How does a small helical protein grip a surface made mostly of loops? This site on a DUF3993 domain-containing protein from Fictibacillus mixes exposed backbone, charged groups and nonpolar side chains, so a binder must cover the greasy parts without stranding polar groups away from water. Ours is a 77-residue minibinder.

Target sequence: MRYYATSFLIVMLAIFASPSPLTESSVMKETSFAEQSAQAEEVSLTKAKALQLSQEFINKLQTKTDSQYRVKDYSSKSELIKDVRHVASKQMASDYVNGLFEEKKGKLYVVPTDLPPWVEKGQNFELKKLSESSYHLVQHNKSDLYGEYSITLGFEKVNSHWVITFASIS

Starting binder: SNLTLAEIVAKIPEIVEEGGGFAPEPTRRFTAGLSIPQLKSLVRFHKRQAKNAVDDEDEKLFQDLHRAAEEALAAKQ

Predicted complex (target, then binder):
Amino acid sequence: MRYYATSFLIVMLAIFASPSPLTESSVMKETSFAEQSAQAEEVSLTKAKALQLSQEFINKLQTKTDSQYRVKDYSSKSELIKDVRHVASKQMASDYVNGLFEEKKGKLYVVPTDLPPWVEKGQNFELKKLSESSYHLVQHNKSDLYGEYSITLGFEKVNSHWVITFASIS
Amino acid sequence: SNLTLAEIVAKIPEIVEEGGGFAPEPTRRFTAGLSIPQLKSLVRFHKRQAKNAVDDEDEKLFQDLHRAAEEALAAKQ
């Protein structure tokens, strides 16, 4: 059984994402008053934000561990899943934590297994809008250690913020 | 050999414990028997463990193991 899984689920929310610039009106006619200065990152997904979320996700799974593979800062999968859910859906977080960690006698351990290849910072990628509330990041990479691979990350808007809902690697 | 990454990684701690730390020659002998895919996985694993080490002693151990896996991989390519 694989210890991590990719989700093929694409969750679509009917929330319009707008790239419109935020404007501050110093004169009543200069800017549109209908444009709210709501948190712009919560309205639409940018390439910078998608990359940030992708890196934060994989970094949260790189926990401090000792030479016996015991995780320093978490004592259970539930604690780690709770933290990962800040940037990922419950299913995505659970799938990766269950594949990479093992809980024994109230202690959390890293399972000695290979991480999948991931989104590479500094390489080009495509961010595709599927709807106001759904985007895909697509990256094609080649490396000596991983060979050729493509990765797709799905993003969904949930309660005014963006989370990763699946990763598909091929 | 047909060992999984989990089986390979389980052997390395045994070698380290028997040697009282990083043991270059026993490690080289073990990694020399691994295939290119196995060595690539081992390189990635030790690099990750070094990055995530809790202290300098563990970091150095995993850096040494990472370098040993890289050298074994290079010898096969």
């Amino acid at each position: 059984m694989r210890y991590y899984a990719t989700s093929f689920l694409i969750v679509m929310l009917a929330i319009f994402a707008s790239p419109s610039p935020l404007t501050e009106s110093s004169v009543m006619k200069e800017t549109s008053f209908a444009e709210q200065s709501a948190q712009a990152e919560e309205v639409s997904l940018t390439k910078a934000k998608a990359l940030q979320l992708s890196q934060e996700f994989i970094n949260k799974l790189q926990t401090k561990t000792d030479s016996q593979y015991r995780v320093k800062d978490y004592s259970s999968k539930s604690e780690l899943i709770k933290d990962v859910r800040h940037v990922a859906s419950k299913q995505m977080a659970s799938d990766y934590v269950n594949g990479l960690f093992e809980e024994k006698k109230g202690k959390l351990y890293v399972v000695p297994t290979d991480l999948p290849p991931w989104v590479e910072k500094g390489q080009n990628f495509e961010l595709k809008k599927l709807s106001e509330s759904s985007y895909h990041l697509v990256q094609h990479n080649k490396s000596d250690l991983y060979g050729e691979y493509s990765i797709t990350l799905g993003f969904e808007k949930v309660n005014s913020h963006w989370v990763i809902t699946f990763a598909s690697i091929s | 050999s047909n060992l999984t990454l989990a089986e390979i990684v389980a052997k390395i701690p045994e070698i380290v414990e028997e040697g009282g730390g990083f043991a270059p020659e026993p490690t080289r002998r073990f990694t020399a028997g691994l295939s290119i895919p196995q060595l690539k996985s081992l390189v990635r694993f030790h690099k990750r463990q070094a990055k995530n080490a809790v202290d300098d002693e563990d970091e150095k151990l995993f850096q040494d193991l990472h370098r040993a896996a890289e050298e074994a991989l290079a010898a096969k390519q």

Every structure and binding outcome here is computed, with no experimental support.

## Variant 1

Does the binder retain less affinity with Arg44 to Lys and Gln49 to Tyr?

Prediction: Yes, it retains less than the start, our first running best. In helix 3, Lys44 loses arginine's salt bridge to target Asp114, while Tyr49 trades a hydrogen bond to target Thr65 for packing. Either mutation could be responsible.

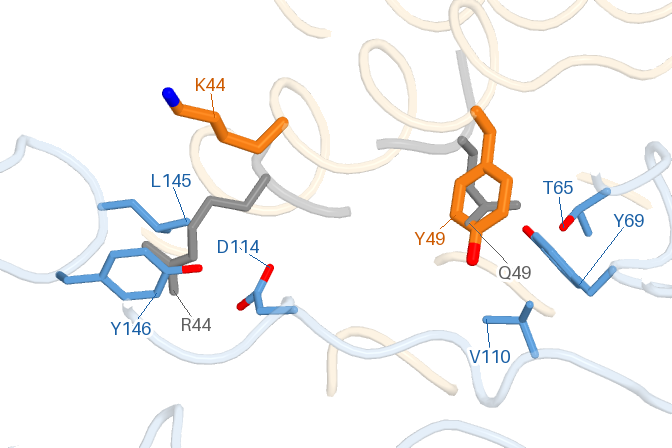
Arg44 to Lys and Gln49 to Tyr (old gray, new orange), with target Thr65, Tyr69 and Asp114 (blue). Here and below, any dashes link polar atoms that lie close in one sampled model; a bond that most other predictions lack is treated as absent in the text.

## Variant 2

What effect should Arg48 to Phe and Asn52 to Leu have?

Prediction: Binding diminishes. Binder Arg48 hydrogen-bonds to the target's Thr113 backbone, which a phenyl ring cannot do, and Asn52 lies against target Gln62 and Thr63. The variant cannot be placed reliably, so its contacts are unknown.

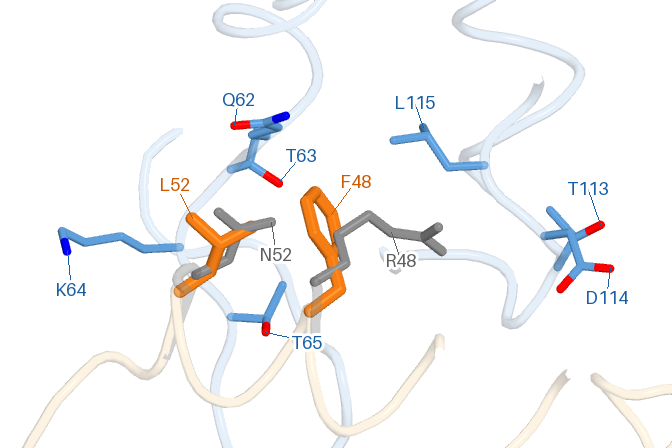
Arg48 to Phe and Asn52 to Leu, with target Gln62, Thr65 and Thr113.

## Variant 3

Is binding gained or reduced with Phe45 to Tyr and Asn52 to His?

Prediction: Greatly reduced. Binder Phe45 rests on target Tyr69 and Pro112. An added hydroxyl may fit poorly there, or histidine may crowd target Gln62, but the modelled arrangement is too uncertain to tell.

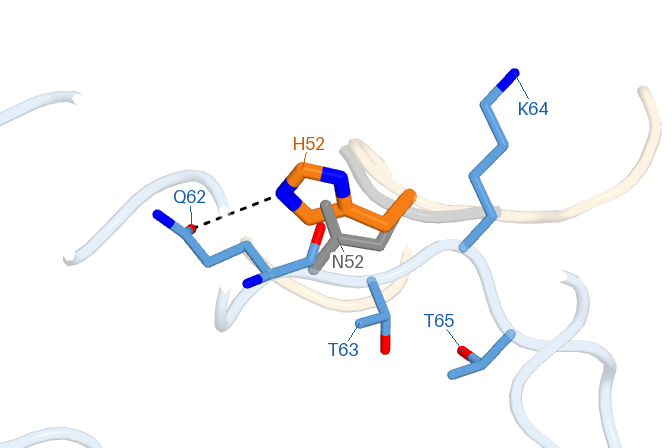
Asn52 to His, with target Gln62 through Thr65.

## Variant 4

How do Ser41 to Asn and Phe45 to Leu affect the bound state?

Prediction: It is destabilised. The binder gives up a serine that hydrogen-bonds to target Asp114 and a ring that meets target Tyr69. No dependable structure shows what their replacements do.

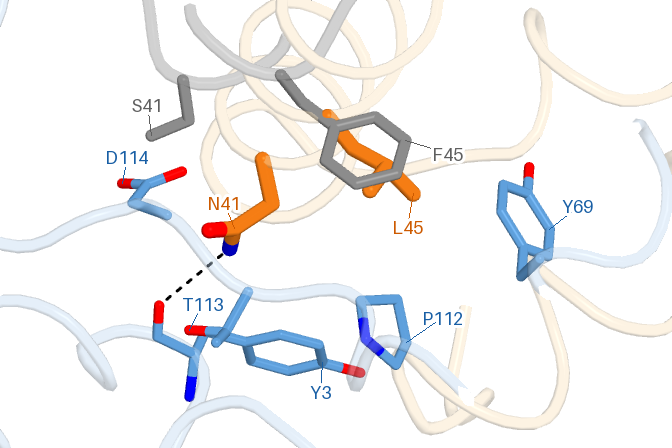
Ser41 to Asn and Phe45 to Leu, with target Tyr69, Pro112 and Asp114.

## Variant 5

Are Arg48 to Leu and Asp58 to Glu good or bad news?

Prediction: Bad; binding suffers severely. Leucine cannot reproduce arginine's bond to target Thr113, and the longer glutamate may disturb aspartate's bond to the target's Ser67 backbone. Both are inferences, since the variant's placement is uncertain.

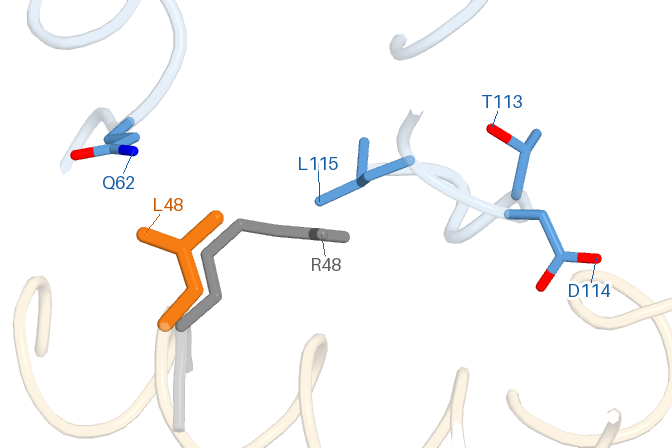
Arg48 to Leu, with target Gln62, Thr113 and Leu115.

## Variant 6

What happens to complex formation with Phe45 to Tyr and Arg48 to Lys?

Prediction: It is strongly disfavoured. The ring and the positive charge survive, yet no reliable complex emerges. Exact shape or hydrogen-bonding geometry may matter around target Pro112 and Thr113.

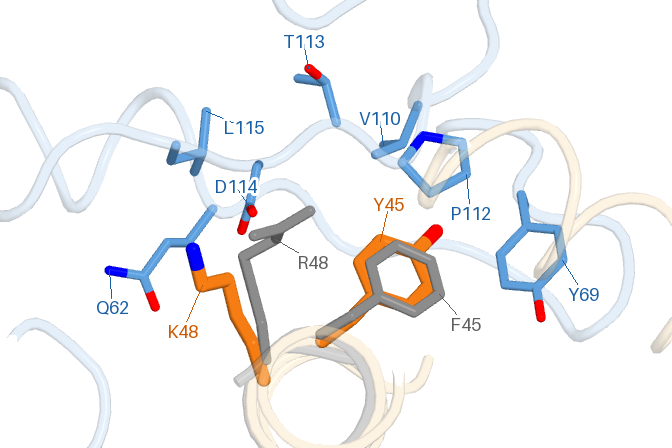
Phe45 to Tyr and Arg48 to Lys, with target Tyr69, Pro112 and Thr113.

## Variant 7

Does the binder retain less affinity with Lys40 to Glu and Ala74 to Lys?

Prediction: No, about the same, so the start remains the running best. Glu40 abandons lysine's contacts with target Asp144 and Leu145, and position 74 makes no lasting contact either way. New contacts elsewhere may compensate.

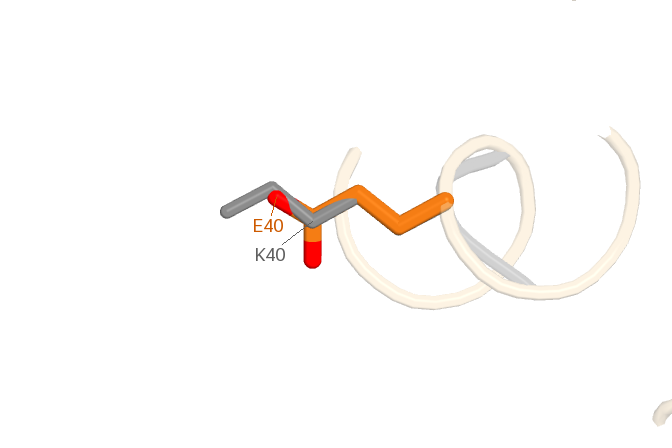
Lys40 to Glu, with the old binder overlaid on the new pose and no target residue close enough to draw.

## Variant 8

What effect should Phe45 to Trp have?

Prediction: Binding is enhanced, making this the running best. The larger ring keeps target Tyr69 and Pro112, reaches Val110 and adds a hydrogen bond to Tyr69. Fuller coverage of this patch plausibly explains the gain.

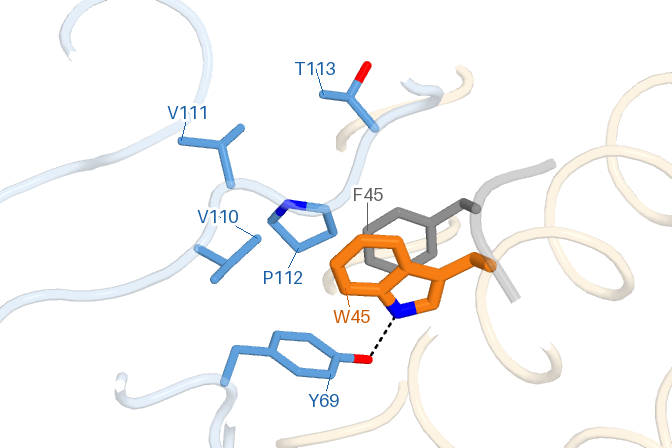
Phe45 to Trp, with target Tyr69, Val110 and Pro112.

## Variant 9

Is binding gained or reduced with Asn52 to Ser and Val54 to Glu?

Prediction: Sharply reduced. Both positions keep their backbone bonds to target Thr65. However, Ser52 loses contact with target Gln62, and Glu54 puts a negative charge beside target Asp66, probably causing repulsion.

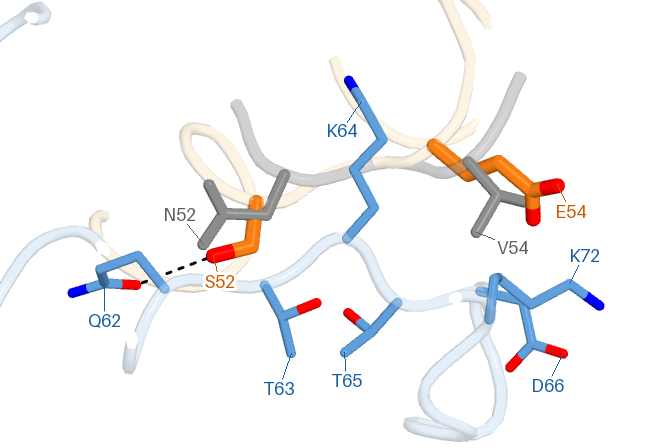
Asn52 to Ser and Val54 to Glu, with target Gln62, Thr65 and Asp66.

## Variant 10

How do Ser41 to Ala and Val54 to Gly affect the bound state?

Prediction: It is stabilised, and both carry forward. Binder Ser41 only grazes target Asp114 in the running best, so alanine sacrifices little. Gly54 sheds valine's packing but keeps the backbone bond to target Thr65. Glycine may let the binder's loop settle more comfortably, though neither mutation is tested alone.

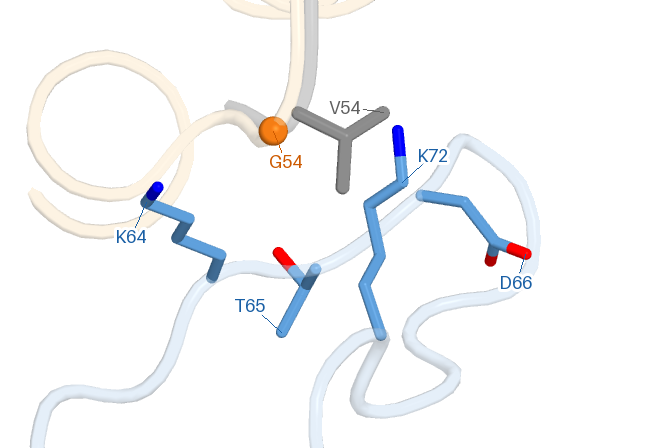
Val54 to Gly, with target Lys64, Thr65, Asp66 and Lys72.

## Variant 11

Are Trp45 to Asp and Phe62 to Gln good or bad news?

Prediction: Bad; binding falls steeply, with no trustworthy placement. Both original rings touch target Tyr69, and smaller polar replacements probably dismantle that packing.

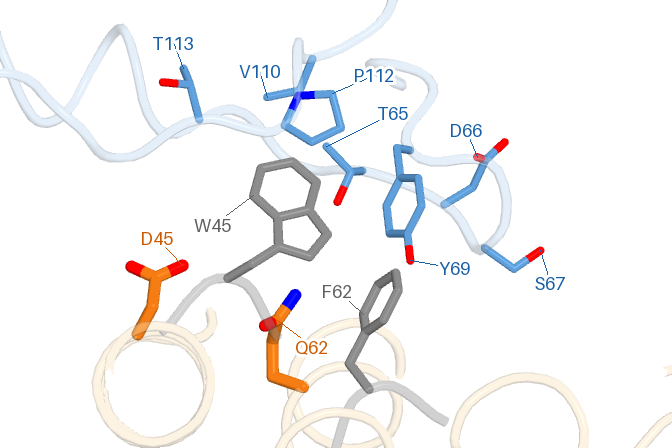
Trp45 to Asp and Phe62 to Gln overlaid on the earlier pose, with target Ser67, Tyr69 and Pro112.

## Variant 12

What happens to complex formation with Leu5 to Met and Phe62 to Tyr?

Prediction: It is strongly disfavoured. Binder Leu5 sits against target Pro112 and Thr113, whereas methionine only brushes Pro112. Tyr62 adds a hydrogen bond to the target's Asp66 backbone, but looser packing by helix 1 may contribute to the loss.

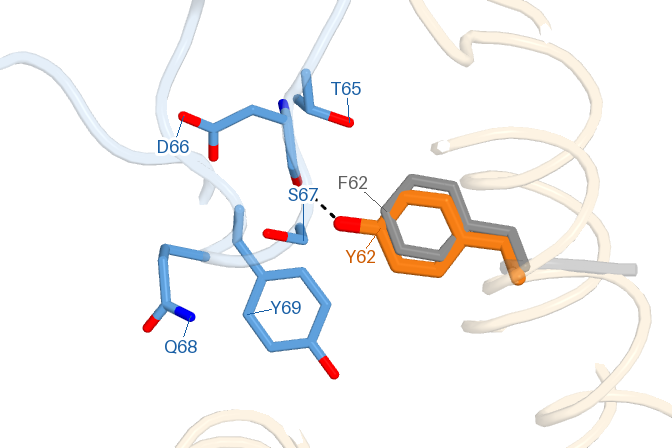
Phe62 to Tyr, with target Asp66, Ser67 and Tyr69.

## Variant 13

Does the binder retain less affinity with Pro13 to Leu and Gln49 to Met?

Prediction: No, it holds more, and both join the running best. Each position still touches target Tyr69, although Met49 loses glutamine's bond to target Thr65. Removing proline may steady helix 1, and methionine may suit the aromatic neighbour.

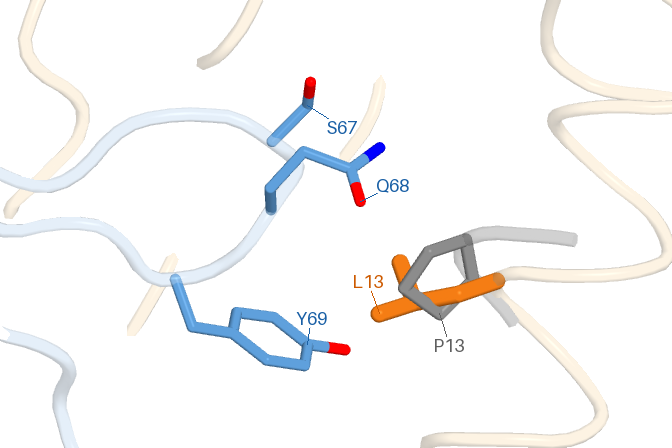
Pro13 to Leu, with target Ser67, Gln68 and Tyr69.

## Variant 14

What effect should Phe62 to Tyr have alone?

Prediction: Binding diminishes. Tyrosine gains hydrogen bonds to the target backbone at Asp66 and Ser67, but binder positions 45, 49 and 62 all lose contact with target Tyr69. The new bonds apparently cannot repay that loss.

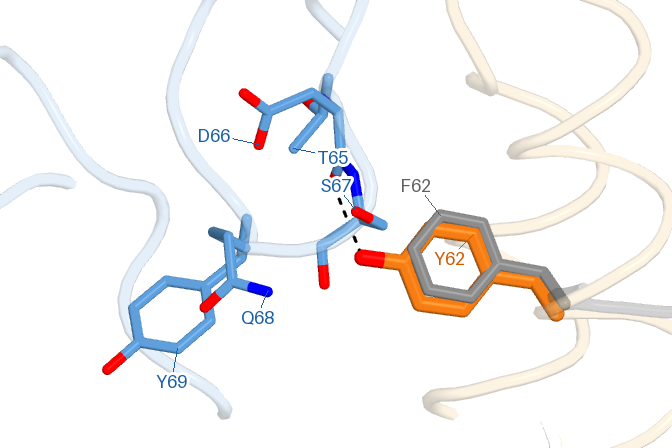
Phe62 to Tyr, with target Thr65 through Tyr69.

## Variant 15

Is binding gained or reduced with Leu13 to Gln and Gln63 to Glu?

Prediction: Neither appreciably, so the running best stands. Gln13 stays against target Tyr69 and adds hydrogen bonds to target Ser67 and Gln68, perhaps merely replacing bonds to water. Binder position 63 makes no persistent contact in either form.

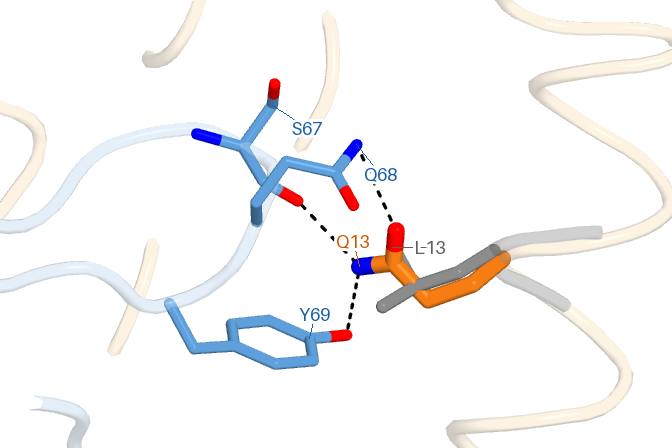
Leu13 to Gln, with target Ser67, Gln68 and Tyr69.

## Variant 16

How do Trp45 to Phe and Asp58 to Ala affect the bound state?

Prediction: It is stabilised, and both are kept. Phe45 loses tryptophan's hydrogen bond but still covers target Tyr69, Val110 and Pro112. Ala58 keeps its packing while removing a negative charge beside target Asp66, which may ease repulsion. Since tryptophan beats phenylalanine in variant 8, the reversal itself need not be helpful.

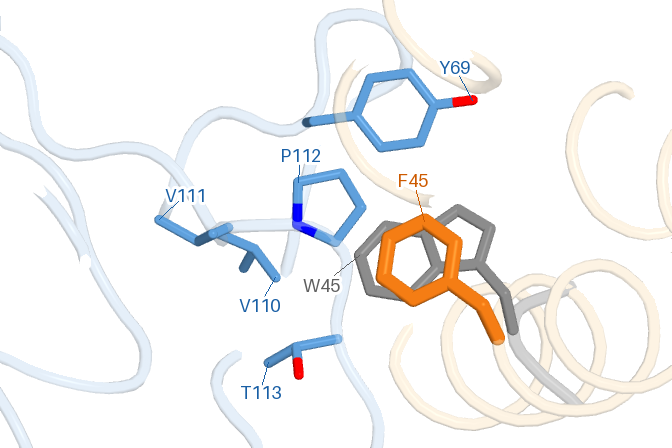
Trp45 to Phe, with target Tyr69, Val110 and Pro112.

## Variant 17

Are Leu13 to Trp and Arg48 to Tyr good or bad news?

Prediction: Bad; binding suffers greatly. The binder shifts, and position 13 moves from target Tyr69 to Gln68. Tyr48 finds new partners, including target Leu9 and Met12, but loses arginine's bond to target Thr113. The bulky rings may force a poorer overall fit.

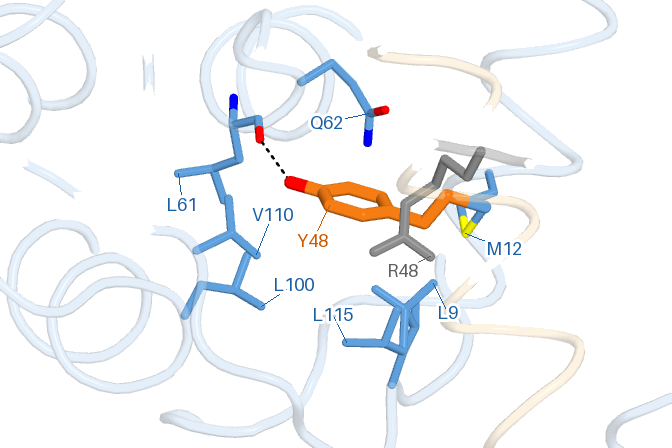
Arg48 to Tyr, with target Leu9, Met12, Leu61, Gln62 and Leu115.

## What this target wants

Variant 16 is the best overall, predicted to bind far better than the start. It carries Pro13 to Leu, Ser41 to Ala, Gln49 to Met, Val54 to Gly and Asp58 to Ala.

Final binder: SNLTLAEIVAKILEIVEEGGGFAPEPTRRFTAGLSIPQLKALVRFHKRMAKNAGDDEAEKLFQDLHRAAEEALAAKQ

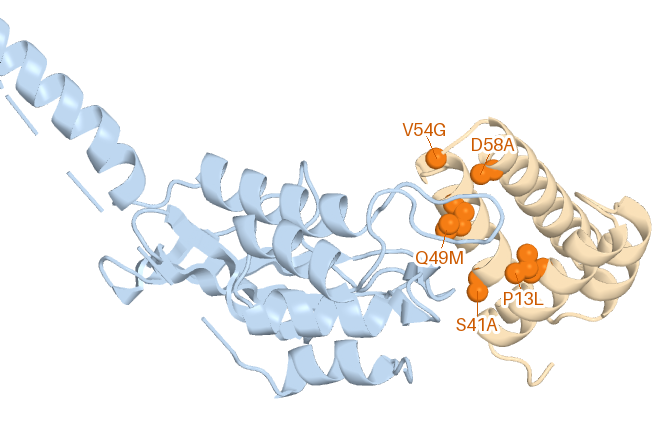
The final complex, with the target pale blue, the binder pale orange and side chains that differ from the start as orange spheres.

The predictions favour a largely nonpolar cradle for target Tyr69, Val110 and Pro112. The binder builds it from Leu5, Val9, Met49, Phe62, phenylalanine or tryptophan at 45, and leucine or glutamine at 13.

Around it, they favour binder Arg44 pairing with target Asp114, and Arg48 bonding to the target's Thr113 backbone. Binder Asn52 and Gly54 hold target Thr65 backbone to backbone, with a small, neutral residue at 58 nearby.

They argue against replacing binder Arg48, although it is only ever mutated alongside another residue. They also discourage negative charge near target Asp66, and tyrosine or nonaromatic residues at binder positions 45 and 62. An extra hydrogen bond appears to be a poor trade when it costs packing around target Tyr69.